Student: The target is an OB-fold nucleic acid binding domain-containing protein from Enterobacteriaceae.

Target sequence: RYEDRTQLYKIGDLLPAIYATVEGEVLNCNISFGGRRMMTCQISDGTGILTMRFFNFNAAMKNSLATGRRVTAYGEIKRGNHGAEIIH

Starting minibinder: MSPIEMLEDLIRKYKNGEVSKAEGRKRLLEIFKLAFPGEEQLISAIREGVEKAKSFSKKRVIDFFEDVLDHIIENQ

This is the structural model for those sequences.
Amino acid sequence: RYEDRTQLYKIGDLLPAIYATVEGEVLNCNISFGGRRMMTCQISDGTGILTMRFFNFNAAMKNSLATGRRVTAYGEIKRGNHGAEIIH
Amino acid sequence: MSPIEMLEDLIRKYKNGEVSKAEGRKRLLEIFKLAFPGEEQLISAIREGVEKAKSFSKKRVIDFFEDVLDHIIENQ
């Protein structure tokens, strides 16, 4: 099977259960504790907000997701409490 | 003592009953501040976790402390 990962989706067009590549600007990236630690990063391309959740991460990943950074993300789109999300 | 060694010691003492939950939570926050001085967003996140830990069972407190230890190790 052959996938074309060069096609960008608008975040506002994302539907659950598809695999998509998106590009957007990081709005925030936060770490939570008090259960399994998790890094949650939100990005936007002006058409919507995509949430990315990471359970395995390090300082380099967090630094690459600093507010204002432009990033490209690829993954399966899932429905989260705040809209579309990718879980890494 | 490094923050890693301090937290390893805290976990051992908590498991052994040498440190109460309240004191363990206090020391965890202090150790975390030493590991990440001035990291206000991160310190705020750990303070929230420490508050939640008031209601944790002993096992869950240990899991929380070990999760924080992993964070410190991965970010040294």

All structures and outcomes here are computed predictions, not experimental measurements.

What does the binder mutation F56R do in the first trial?

Tutor: It ranks worse, so the starting design stays. A loop residue goes from aromatic to positively charged, but neither version has a reliable placement on the target, so contacts cannot explain the result.

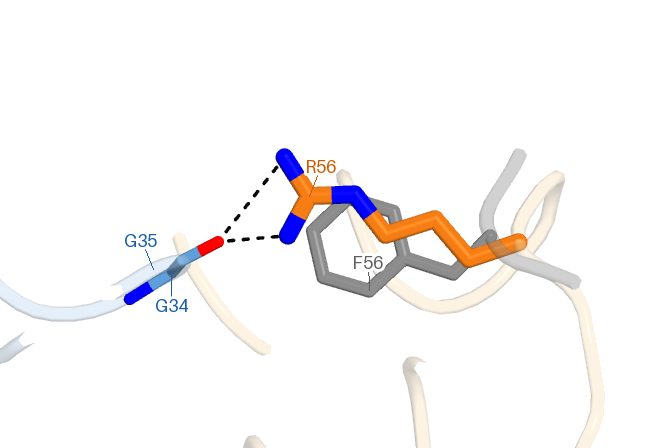
Binder mutation F56R near target G34 and G35, with the old side chain gray, the new one orange and target residues blue. Here and below, any dashes link polar atoms that lie close in one sampled model; the description keeps to bonds found in a majority of the models.

Student: What about E48K, in helix 3?

Tutor: The ranking is essentially unchanged, and E48 stays. With either charge there, the binder's position remains uncertain.

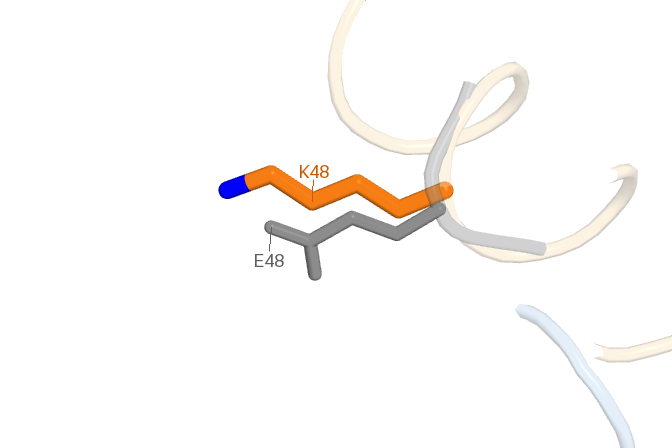
E48K, with no target residue near enough to draw.

Student: And H71F, in helix 4?

Tutor: H71F ranks better and gives the best design so far. The binder now has a credible placement, with F71 against target F33, R37 and F57. A nonpolar ring probably suits those aromatics and the arginine's hydrocarbon stem better than histidine does.

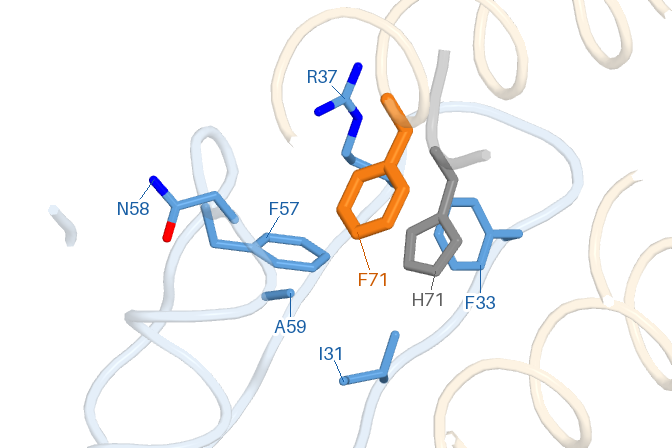
H71F with target I31, F33, R37, F57, N58 and A59.

Student: How does G49T, in helix 3, fare?

Tutor: The predicted effect is strongly negative. Binder G49 only grazes target F33 and G34, and with threonine the complex is no longer reliably modelled. There may be little room for a side chain where the helix passes this target loop.

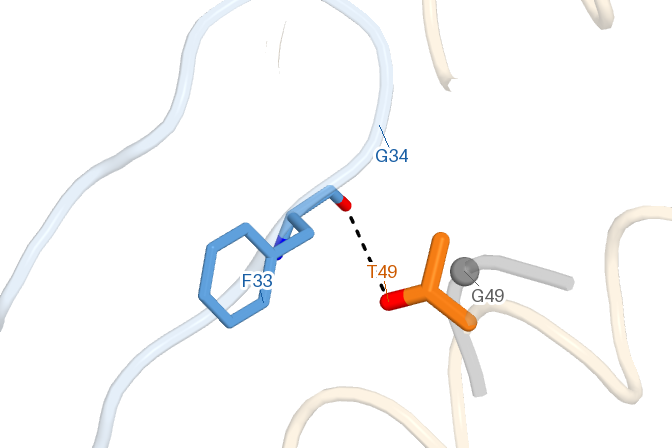
G49T beside target F33 and G34.

Student: What happens with I46L, in the same helix?

Tutor: It ranks about the same and is not kept. Either isomer rests against target F33. Binder F32 gains contact with that ring, while binder E39 loses its salt bridge to target K62 and binder Q41 leaves target I31, changes that may offset each other.

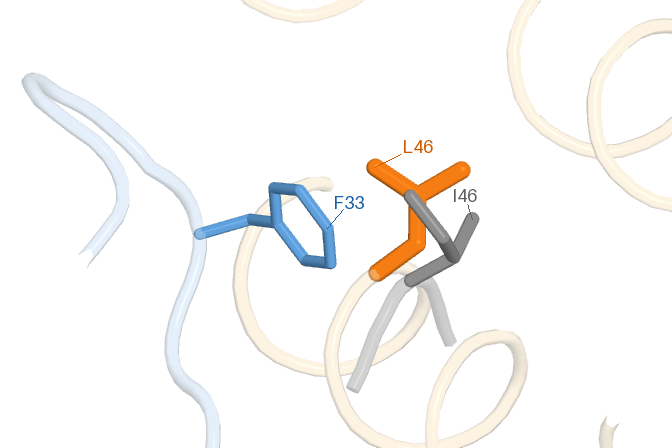
I46L beside target F33.

Student: And E39D, in the loop before helix 3?

Tutor: E39D is computed to be favorable and is carried forward. Both acids form a salt bridge with target K62. The shorter aspartate may hold its charge in a better position, but the contacts do not explain the gain.

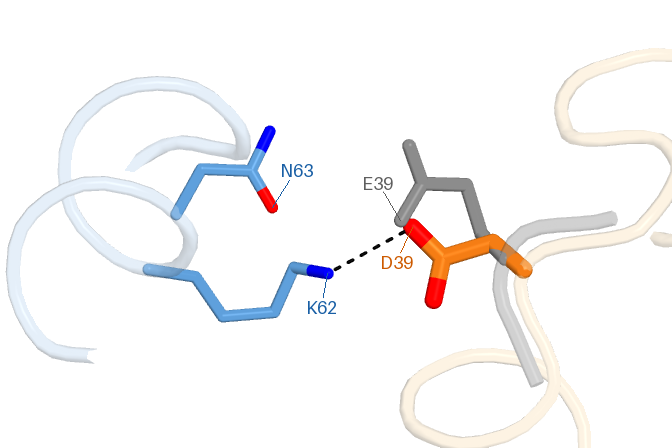
E39D with target K62 and N63.

Student: What does A45S do in helix 3?

Tutor: It ranks far worse. Binder A45 sits against target I31 and F33; serine keeps the F33 contact and hydrogen bonds to the I31 backbone. Binder F32 and L42 also reach target F33, but binder Q41 trades packing against target I31 and K62 for a hydrogen bond to N30, and binder D39 loses its salt bridge. Those losses may outweigh the gains.

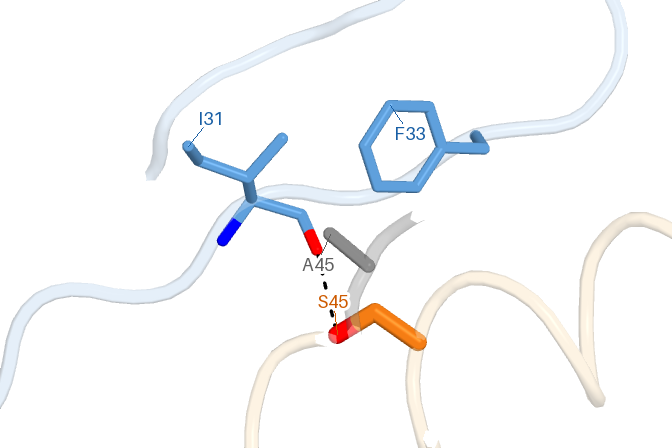
A45S beside target I31 and F33.

Student: How about D39N?

Tutor: The predicted effect is large and negative. The neutral amide cannot form the salt bridge to target K62 and merely brushes target A59. Binder Q41 and L42 lose contacts too, though F32 and D67 gain some. Since asparagine is close to aspartate in size, charge is probably what matters.

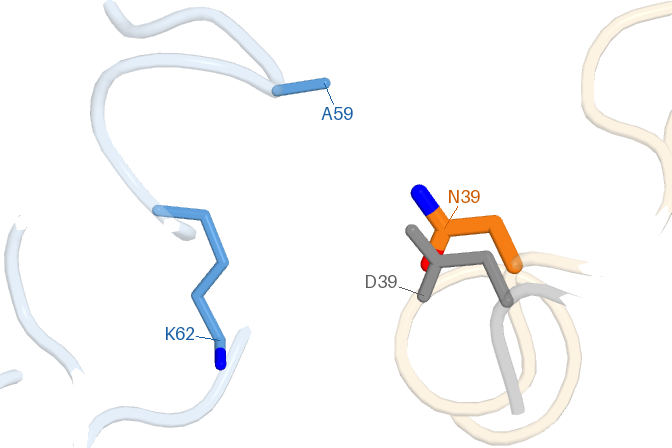
D39N with target A59 and K62.

Student: And F71I?

Tutor: It is computed to be highly unfavorable. Binder F71 lies against target F33, R37, F57 and N58, whereas isoleucine leaves no dependable binding arrangement. A smaller, branched side chain probably cannot span this patch.

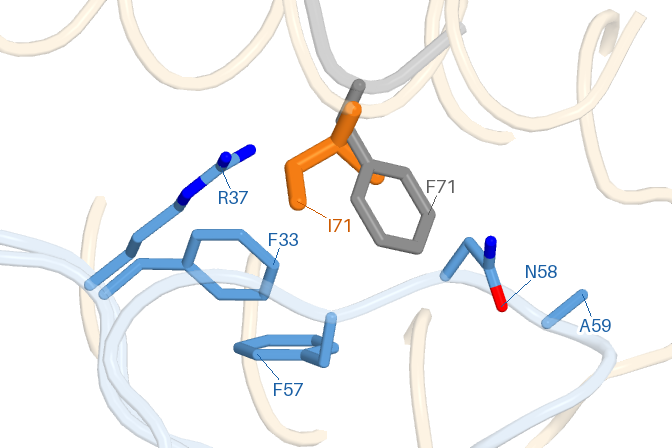
F71I with target F33, R37, F57, N58 and A59.

Student: What about N75D, in the binder's tail?

Tutor: The predicted effect is positive, so N75D joins the best design so far. Asparagine touches target N58 and A59 and hydrogen bonds to the A59 backbone, while aspartate hardly reaches A59. However, binder F36 and F71 now settle against target A59, so the benefit may be indirect.

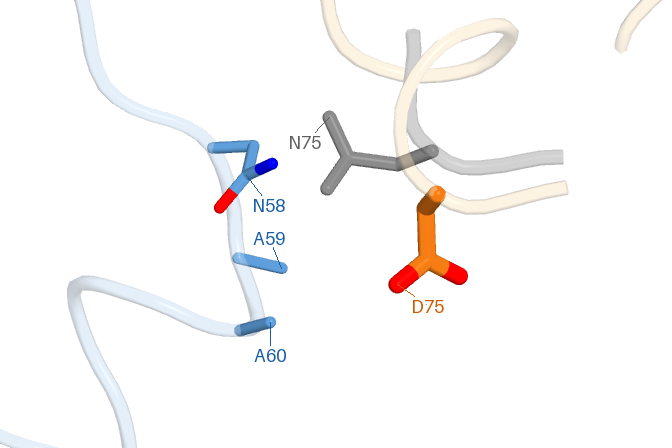
N75D near target N58, A59 and A60.

Student: What comes of A45S+I73K+E74P?

Tutor: The combination ranks better, and all three are kept. Binder S45 again hydrogen bonds to the target I31 backbone. In the tail, where I73 has no stable contact, K73 bonds through its backbone to target N58. P74 gives up E74's salt bridge to target R37 and just skims N58. Unlike with A45S alone, binder D39 keeps its salt bridge, which may matter, but no single mutation can take the credit.

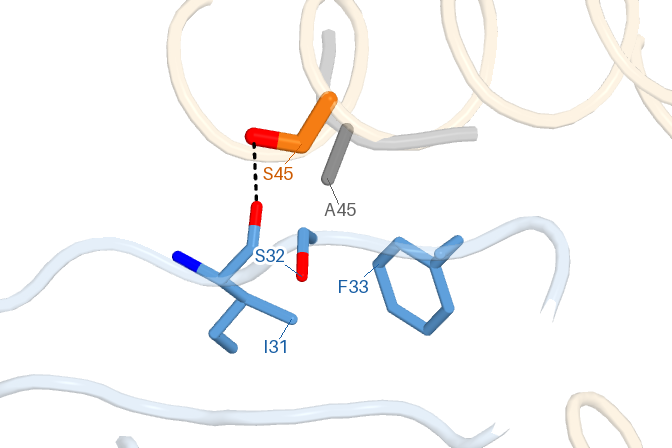
A45S with target I31, S32 and F33.

Student: How does F71I fare in this background?

Tutor: Again it ranks far worse. This time the binder stays docked and keeps its backbone hydrogen bond to target A59, but isoleucine misses target I31 and N58. The salt bridge to target K62 also disappears, among other contacts. The broad ring seems to help seat the wider interface.

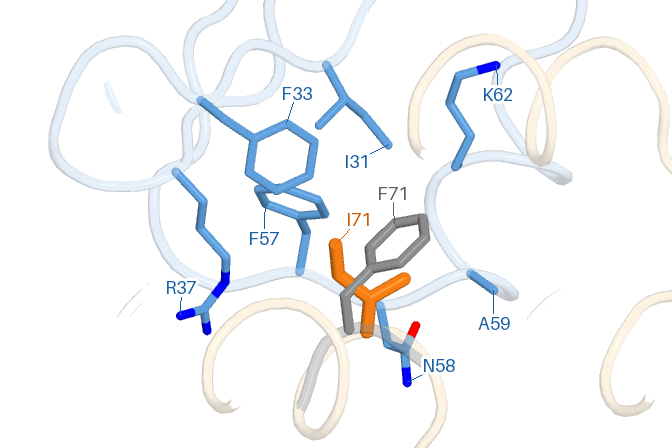
F71I among target I31, F33, R37, F57, N58, A59 and K62.

Student: And V68I+D70L+D75R, across helix 4 and the tail?

Tutor: Together they are computed to be very unfavorable. Binder I68 meets target F33 more fully than valine, but L70 loses the salt bridge and packing with target R37, and R75 touches target N58 without D75's hydrogen bond. Binder D39, K52 and D67 also lose polar contacts. Removing acids near a positively charged target loop is a plausible cause, though the mutations are not separated.

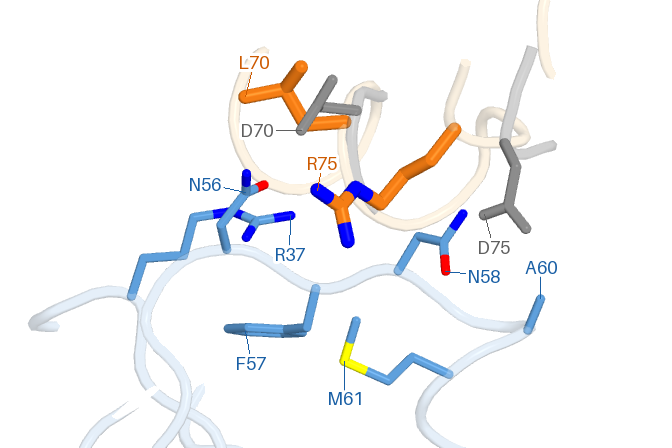
D75R and D70L with target R37, N56, F57, N58, A60 and M61.

Student: What does L42W do in helix 3?

Tutor: Its predicted effect is sharply negative. Binder L42 nestles against target F33 and K62, and with tryptophan no convincing complex emerges. The indole is probably too bulky.

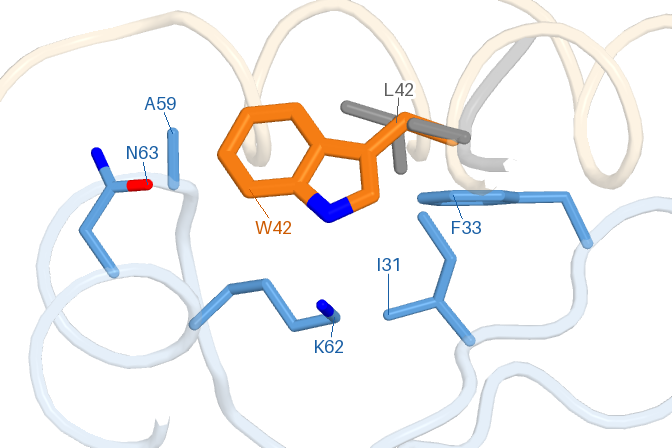
L42W with target I31, F33, A59, K62 and N63.

Student: And L42F?

Tutor: That also ranks far worse. Phenylalanine keeps target K62 but contacts I31 instead of F33, while binder D70 and F71 stop packing against target R37. Both substitutions suggest that a ring here disturbs a fit that leucine allows.

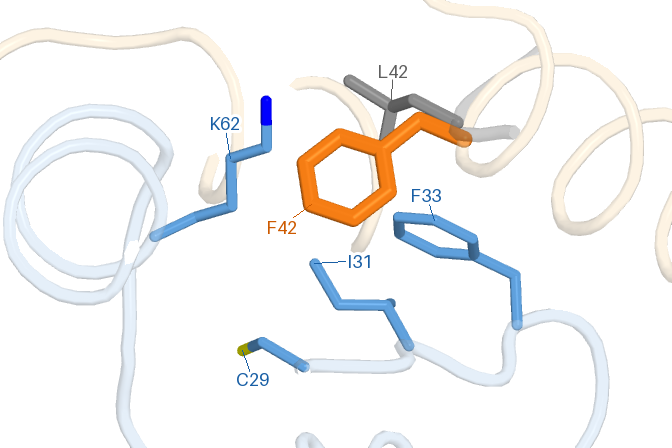
L42F with target C29, I31, F33 and K62.

Student: What about F64Q, in helix 4?

Tutor: F64Q is computed to be strongly unfavorable. Binder F64 covers target F33 and G34, whereas glutamine hydrogen bonds to the F33 backbone. Binder K52 loses its own bond to that backbone, and binder D39 its salt bridge. The new polar contact apparently cannot replace the nonpolar cover.

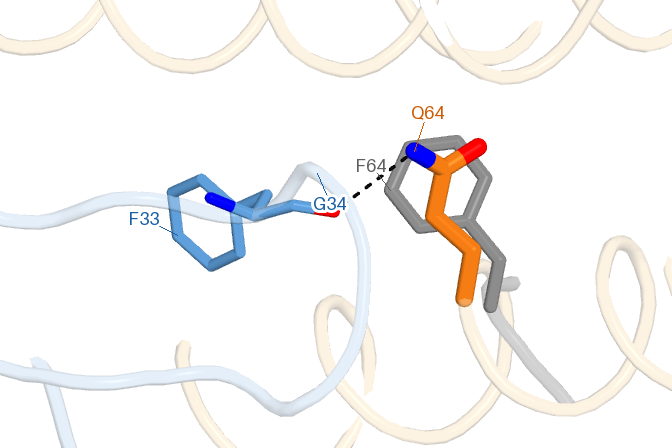
F64Q beside target F33 and G34.

Student: How does F36W, in the loop after helix 2, fare?

Tutor: The predicted effect is neutral, so F36 stays. Either ring leans on target A59, and the extra bulk seems to add nothing.

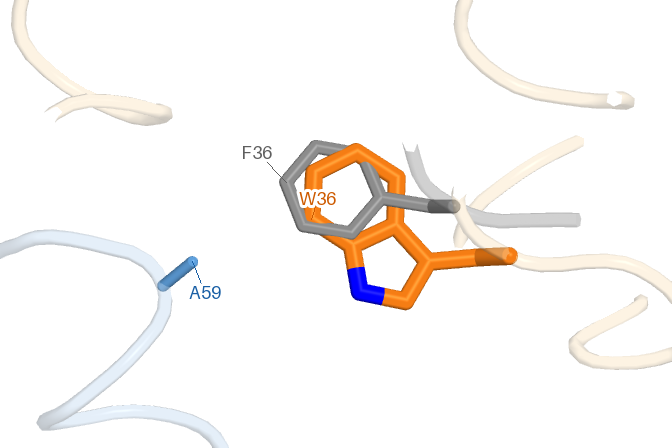
F36W beside target A59.

Student: Which design is best overall?

Tutor: The one carrying E39D+A45S+H71F+I73K+E74P+N75D. It ranks far better than the start, and its interface is predicted with confidence.

Final sequence: MSPIEMLEDLIRKYKNGEVSKAEGRKRLLEIFKLAFPGDEQLISSIREGVEKAKSFSKKRVIDFFEDVLDFIKPDQ

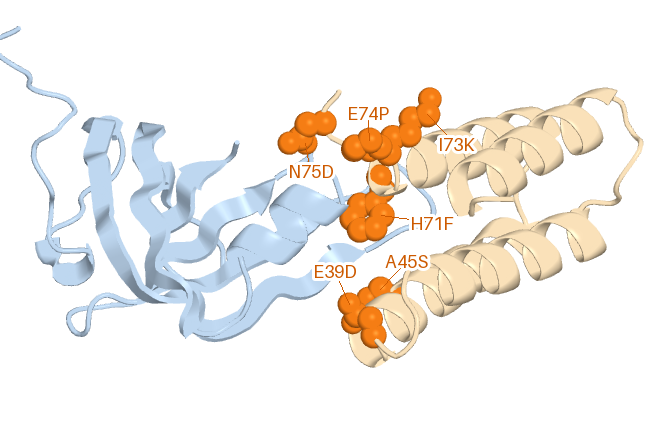
The final complex, with the target pale blue, the binder pale orange and side chains that differ from the start as orange spheres.

Student: What does this target want from a binder?

Tutor: The predictions favor a nonpolar surround for target F33, built from binder F32, L42, I46, F64 and F71. Phenylalanine is preferred at 64 and at 71, where it also reaches target R37 and F57 through A59. Leucine suits 42 and glycine suits 49, while 46 tolerates leucine and 36 tryptophan.

Around that core, they favor acids facing the target's positive charges: binder D39 for target K62, and binder D67 and D70 for target R37. Binder Q41, S45, K52, K73 and D75 add modelled hydrogen bonds, though serine at 45 ranks better only as part of a combination.

The predictions argue against aromatic bulk at 42, threonine at 49, a neutral amide at 39, and giving up the rings at 64 or 71. They also suggest that a new hydrogen bond is a poor trade when it costs existing packing and a salt bridge.